Interviewer: The target is a DUF7572 domain-containing protein, with this sequence: MKTAIQLDTDMSMWGEGTRHYLTSDGRSLAVKVDPGVTDDEARELNKLLEELGAPFVISGKHRIVPRPTTVLECNEDGSPIDLTPVHTLPAGTPYEDALLAAGYELTE

The starting minibinder is: MTKKEKAKMRYLLWKLNSVLKDLKGQFEDEYEEVKNIDGKRAQELKNEIGDWETVLVKMKKAFDEVAAMN

Backbone model:
């Protein structure tokens, strides 16, 4: 069984719920167990929407809807390589189960 | 643009893409529910979907520009 270990990367720029992993076959993965859009995230995203000229804003009600757990390939610094996750799993799927779905057993 | 600013912009664009696709899908679902019942609401939804598609195009362009700065 292929394995993964959690890296000690500062994932704060990825928001709440994101962890960084290195796999036994050399992949760098991020797993986001996503609680939804936080107030701080909504503020930042709405600022970006304004800069892009959007005629709408993300409302506070969006922040209470948990979003799917995603597995992303990432650079060594934890940033995503592209916008498409390699796996998308039901909301609330914990980190260990998401890694198993990707083919990796989390080790301590 | 600094390396740190570039990384944060990539994150924000990634997150925005994910959220906008969800919201657009919700509006598309509501449009299908009301299109034969409430024509005014259907048109409002269609206009909003169009606005979101325009923002998604701008966002993709911005993401490509940030990626190319290396």
């Amino acid at each position: 069984m292929k394995t993964a270990i959690q890296l000690d990367t500062d994932m704060s720029m990825w928001g709440e719920g994101t962890r960084h992993y290195l796999t036994s076959d050399g992949r760098s993965l991020a797993v986001k167990v996503d609680p939804g859009v936080t107030d701080d995230e909504a503020r930042e995203l709405n600022k970006l929407l304004e800069e892009l000229g959007a005629p709408f804003v993300i409302s506070g009600k969006h922040r209470i809807v948990p979003r799917p757990t995603t597995v992303l390939e990432c650079n060594e610094d934890g940033s995503p390589i592209d916008l498409t996750p390699v796996h998308t799993l039901p909301a609330g799927t914990p980190y260990e189960d998401a890694l198993l779905a990707a083919g990796y057993e989390l080790t301590e | 643009m600094t390396k740190k600013e570039k990384a944060k912009m990539r994150y924000l664009l990634w997150k925005l893409n994910s959220v906008l696709k969800d919201l657009k899908g919700q509006f598309e679902d509501e449009y299908e529910e009301v299109k034969n019942i409430d024509g005014k609401r259907a048109q409002e939804l269609k206009n909003e979907i169009g606005d979101w598609e325009t923002v998604l195009v701008k966002m993709k362009k911005a993401f490509d520009e940030v990626a190319a700065m290396n």

Designer: Every structure and binding effect we discuss is a computational prediction, not a measurement.

Interviewer: Binder L13 rests against target L48, and binder V55 against target A54 and F56. Do L13W and V55E together give the target a stronger partner?

Designer: No, a weaker one is predicted, so the start remains the parent sequence. The variant has no reliable pose. A charge beside F56 may be unwelcome, but the bulky tryptophan could also be responsible.

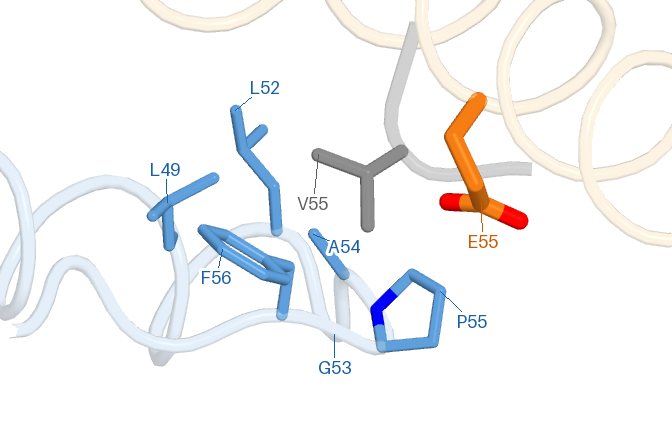
Binder V55E near target A54, P55 and F56, with the old side chain gray, the new one orange and target residues blue. In every panel, a dashed line is a polar contact in that particular model; only those that persist from model to model count as bonds in the text.

Interviewer: Binder W14 touches the target's own W14, plus its K32, L72, P80 and L83. Tell me what W14M, paired with V55F beside target A54 and F56, does to affinity.

Designer: It lowers predicted affinity sharply, and no trustworthy pose emerges. Methionine probably cannot replace the broad ring, and phenylalanine may crowd position 55, though neither effect is isolated.

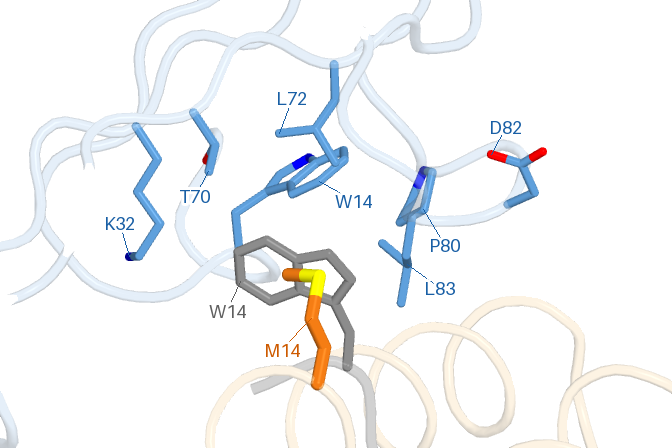
Binder W14M among target W14, K32, L72, P80 and L83.

Interviewer: Binder S18 hydrogen-bonds to target R67, and binder V19 meets target V37 and I58. Would I regret ordering S18R with V19P?

Designer: Probably; predicted binding gets far worse, and the binder's placement becomes uncertain. Proline may disrupt the first helix, while arginine could repel target R67.

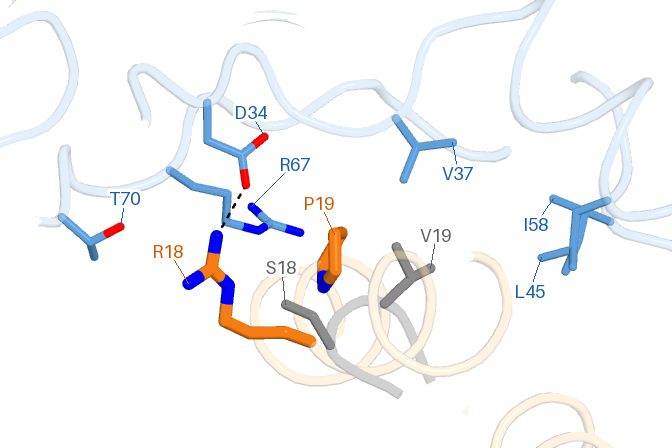
Binder S18R and V19P near target V37, I58 and R67.

Interviewer: Binder Y11 lies against target M13 and W14, hydrogen-bonding to that tryptophan's backbone and to target E41. Y11F would impair recognition. True?

Designer: True, in the prediction. The ring keeps both packing partners and adds target P80, but both hydrogen bonds vanish, so the hydroxyl likely matters. Binder K15 also loses its salt bridge to target D34.

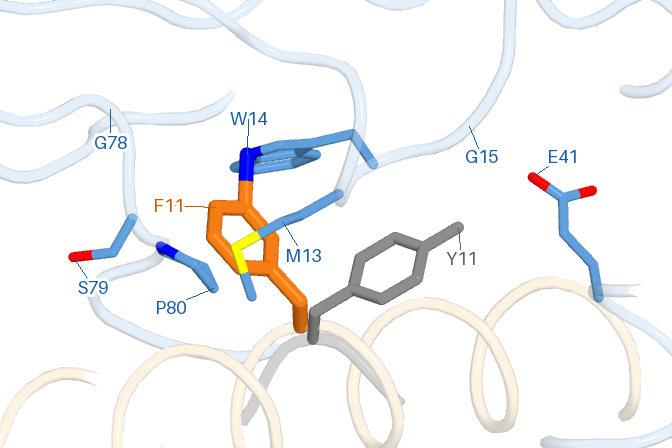
Binder Y11F beside target M13, W14, E41 and P80.

Interviewer: Binder L23 touches target H62, and binder W52 touches target F56. Could you check whether L23I with W52H makes a stronger partner?

Designer: Yes, a stronger one is predicted, and both swaps enter the parent sequence. I23 only grazes target I58, while H52 stays against F56. These contacts don't explain the gain.

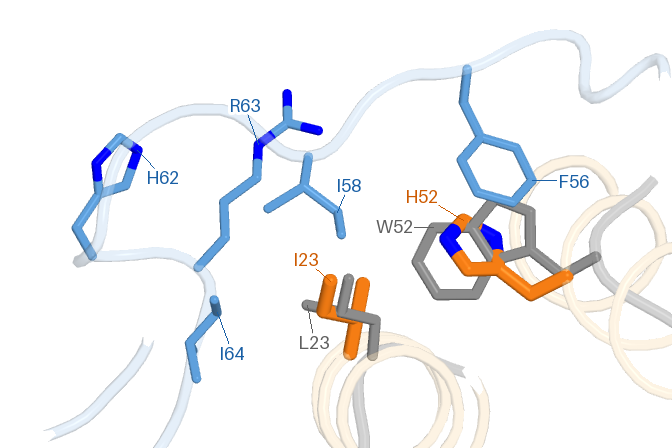
Binder L23I and W52H near target F56, I58 and H62.

Interviewer: Binder A7 now touches target W14. Binder K15 meets target L45 and forms salt bridges with D34 and E41, but sits near the target's positive K32 and R67. What do A7N and K15Y do to affinity?

Designer: They raise computed affinity, and both carry forward. N7 contacts target M13 and S79 and hydrogen-bonds to D77. Y15 lies against target K32, D34, V37, L45 and R67, hydrogen-bonding to D34. Tyrosine plausibly relieves charge repulsion while filling the site, though either swap could supply the gain.

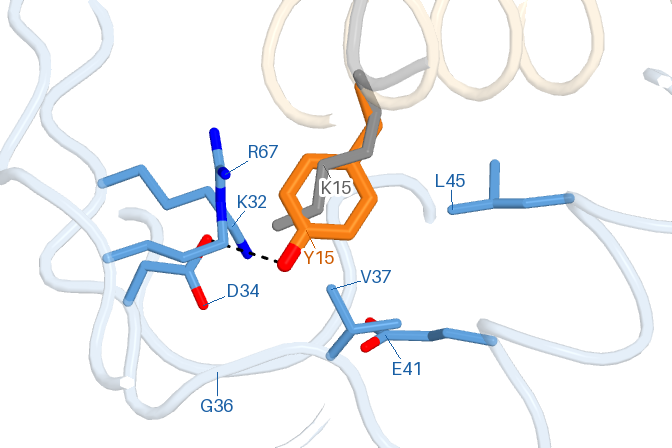
Binder K15Y among target K32, D34, V37, L45 and R67.

Interviewer: Binder M9 leans on target L48, and binder M59 just brushes target L52. Is M9W with M59F an order I'd regret?

Designer: Probably; modelled binding gets worse, so the parent sequence stays. The rings settle against those same leucines, but binder N7 loses its contacts with target M13, D77 and S79. The added bulk may shift the binder.

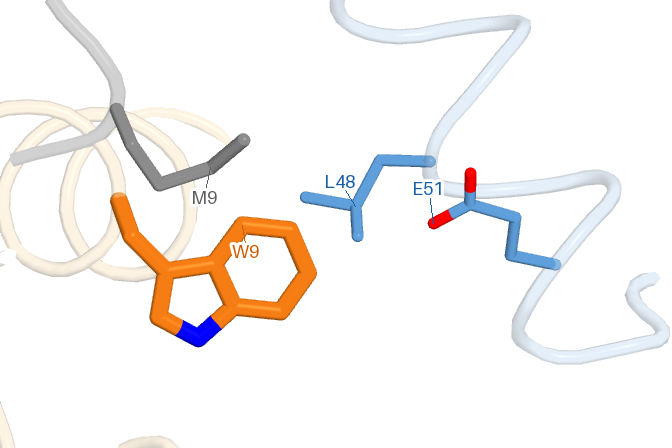
Binder M9W beside target L48 and E51.

Interviewer: Binder H52 sits against target F56. Is it true that H52R would impair recognition?

Designer: Not true; predicted recognition stays about steady, and the parent sequence keeps histidine. Arginine also lies against F56, which suggests that this contact tolerates different side chains.

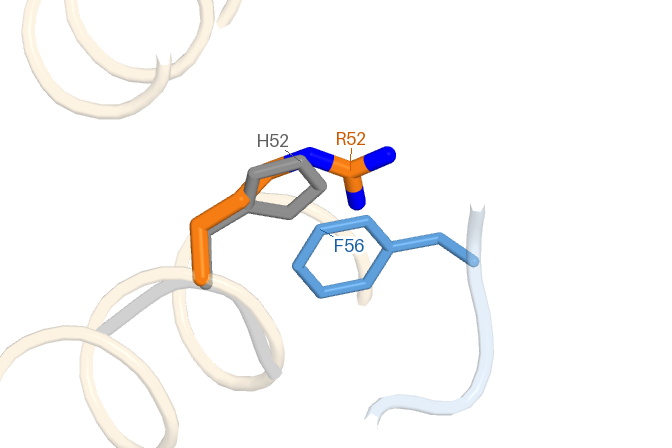
Binder H52R beside target F56.

Interviewer: Binder N17 touches target L83. Does N17V, together with H52W beside target F56, give a stronger partner than the parent sequence?

Designer: No, a far weaker one is predicted. V17 makes no lasting target contact, and although W52 reaches target F56 and H62, binder N7 loses its partners. Losing the asparagine's contact may contribute, but the two swaps can't be separated here.

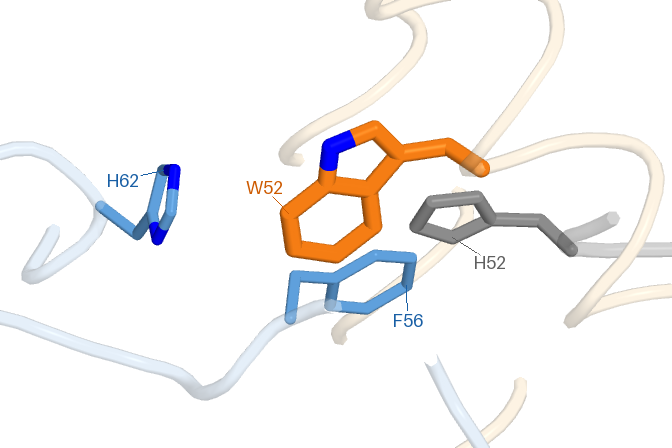
Binder H52W beside target F56 and H62.

Interviewer: Binder R10 rests on target P80 and hydrogen-bonds to its backbone. Tell me what R10L does to affinity.

Designer: It raises predicted affinity and joins the parent sequence. Leucine stays against P80 without the hydrogen bond, and binder W14 regains target P80 while losing target W14. A compact nonpolar side chain seems to suit the proline ring better than a long, charged one.

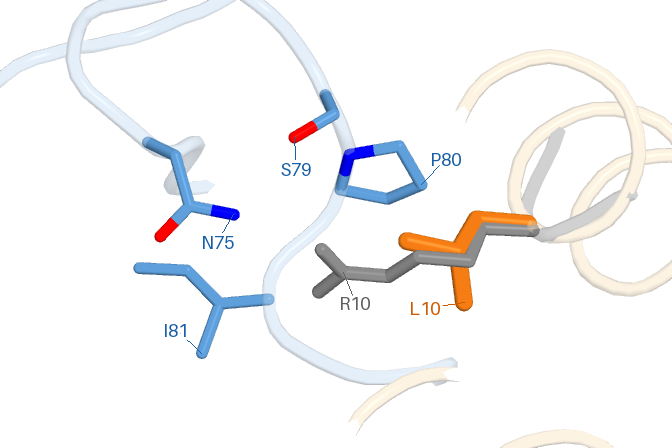
Binder R10L near target S79, P80 and I81.

Interviewer: Binder F63, on the second helix, covers target P80, I81, D82 and L83. Would I regret F63Y, binding-wise?

Designer: Probably; binding is expected to get worse. Tyrosine retains only L83, and binder N7 loses its hydrogen bond to target D77. The extra hydroxyl may fit poorly against this loop, where it could be shielded from water without finding a partner.

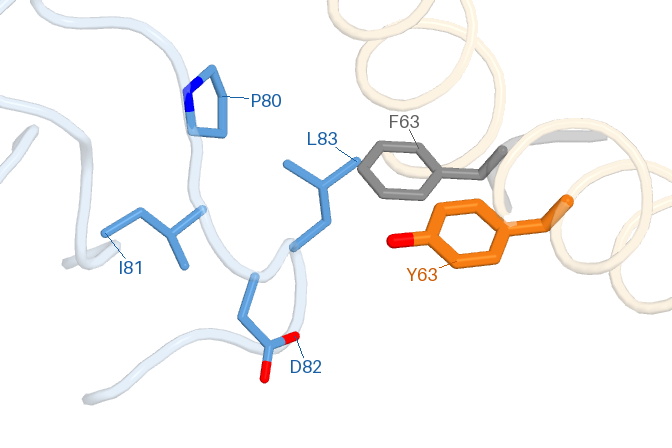
Binder F63Y beside target P80, I81, D82 and L83.

Interviewer: Suppose that same phenylalanine on the target loop becomes leucine. F63L would impair recognition. True?

Designer: True, modelled recognition suffers, so F63 stays. Leucine has no stable contact with the target, and binder K3 and N7 both lose their links to target D77. It is probably too small to span the loop as the flat ring does.

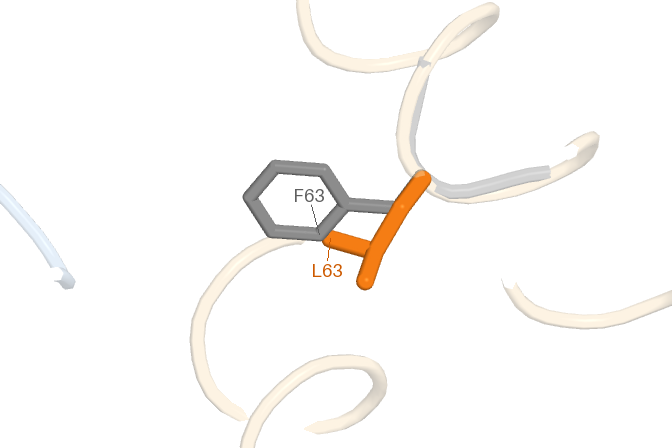
Binder F63L, with the old binder laid onto the new pose and no target residue close enough to draw.

Interviewer: Binder L12 touches target E44, while binder Y15 sits among target K32, D34, V37, L45 and R67. Does L12G with Y15A make a stronger partner?

Designer: No, a much weaker one in the prediction. G12 only skims target L45 and L48, and A15 hardly reaches L45. The tyrosine's packing and hydrogen bond are gone, as is the salt bridge from binder K8 to target E44. Glycine may also loosen the helix, so both swaps could contribute.

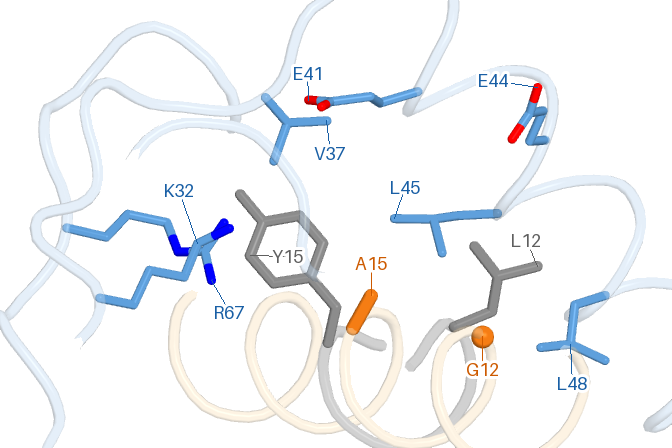
Binder Y15A and L12G near target K32, V37, E44, L45 and L48.

Interviewer: Binder V55 still sits against target A54 and F56. What does V55W alone do to affinity?

Designer: It lowers predicted affinity greatly. Tryptophan touches the whole target stretch from L52 to F56, but binder D51 loses target P55, and binder W14 and V19 lose target P80 and R67, respectively. A large ring here probably pushes the binder out of its fit, despite making more contact locally.

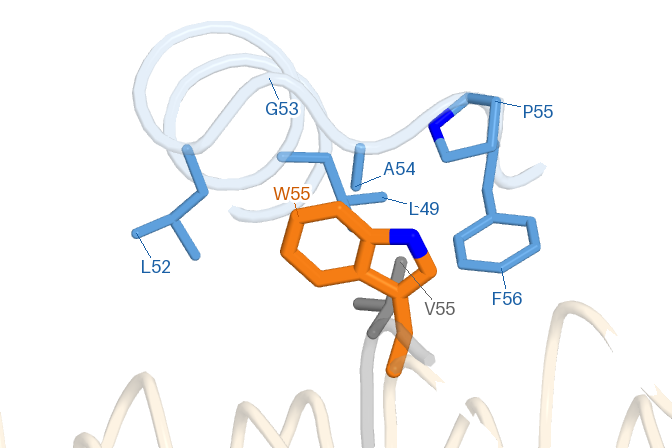
Binder V55W beside target L52, G53, A54, P55 and F56.

Interviewer: Binder D22 forms a salt bridge with target R67, and binder K60 touches target L83. Would I regret ordering D22W with K60I?

Designer: Not really; computed binding is about unchanged, though neither swap is kept. W22 spreads over target H62, V65, R67 and P68, while I60 only grazes L83. The new packing may roughly offset what is lost.

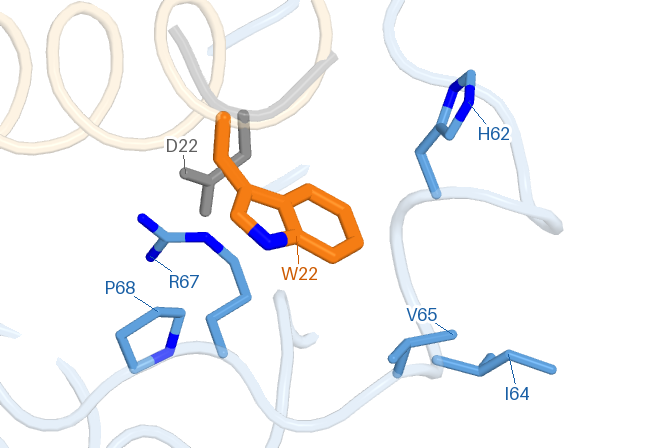
Binder D22W near target H62, V65, R67 and P68.

Interviewer: Binder H52 contacts target F56, and binder M59 lightly brushes target L52 and L83. H52R with M59V would impair recognition. True?

Designer: Not true; recognition is predicted to improve, and both swaps are kept. R52 stays on F56, V59 just reaches L52, and binder Y11 regains its hydrogen bond to target E41. H52R alone makes little difference in an earlier parent sequence, which points toward M59V or the combination. The local contacts offer no clear reason.

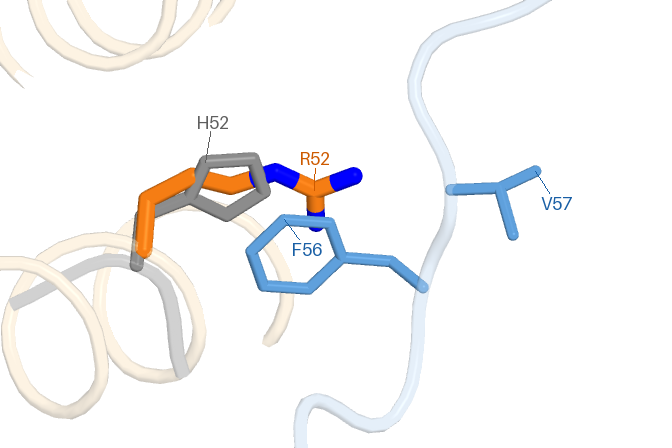
Binder H52R near target F56 and V57.

Interviewer: Which variant comes out best overall?

Designer: That one, which is predicted to bind far better than the start. It carries A7N, R10L, K15Y, L23I, W52R and M59V: MTKKEKNKMLYLLWYLNSVLKDIKGQFEDEYEEVKNIDGKRAQELKNEIGDRETVLVKVKKAFDEVAAMN

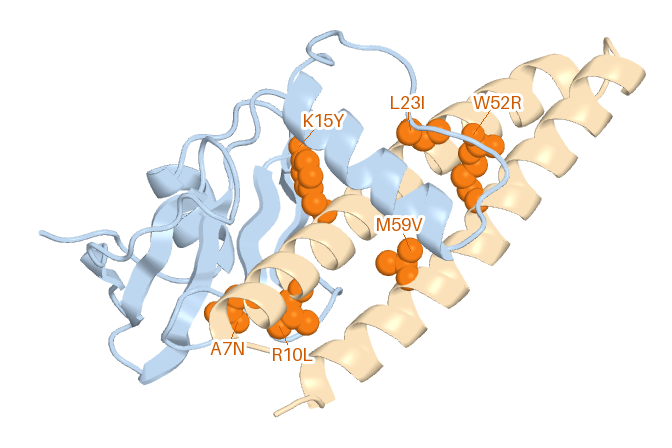
The whole final complex, with the target pale blue, the binder pale orange and side chains that differ from the start as orange spheres.

Interviewer: So what does this target want from a binder?

Designer: The predictions favor an aromatic cluster on the binder's first helix. Y11 offers its hydroxyl to target E41 and the backbone of target W14. Binder W14 spans target K32, L72, P80 and L83, and binder Y15 supplies an uncharged ring that hydrogen-bonds to target D34.

Around that cluster, they favor leucine at binder position 10 against target P80 and asparagine at 7 near target D77. The best variant also keeps binder L13 and L16 against the target's helical leucines, N17 on target L83, and S18 and V19 by target R67. Of these positions, only 10 and 11 are tested by single swaps, and 16 is never varied.

On the second helix, they favor a small nonpolar valine at 55 against target A54 and F56, and phenylalanine at 63 across the target's P80 to L83 loop. Binder position 52 accepts histidine or arginine.

They disfavor removing the hydroxyl at binder position 11, adding bulk at 55, and putting tyrosine or leucine at 63. Paired swaps also warn against shrinking binder W14 or Y15, placing large rings at 9 and 59, and introducing proline or glycine into the first helix.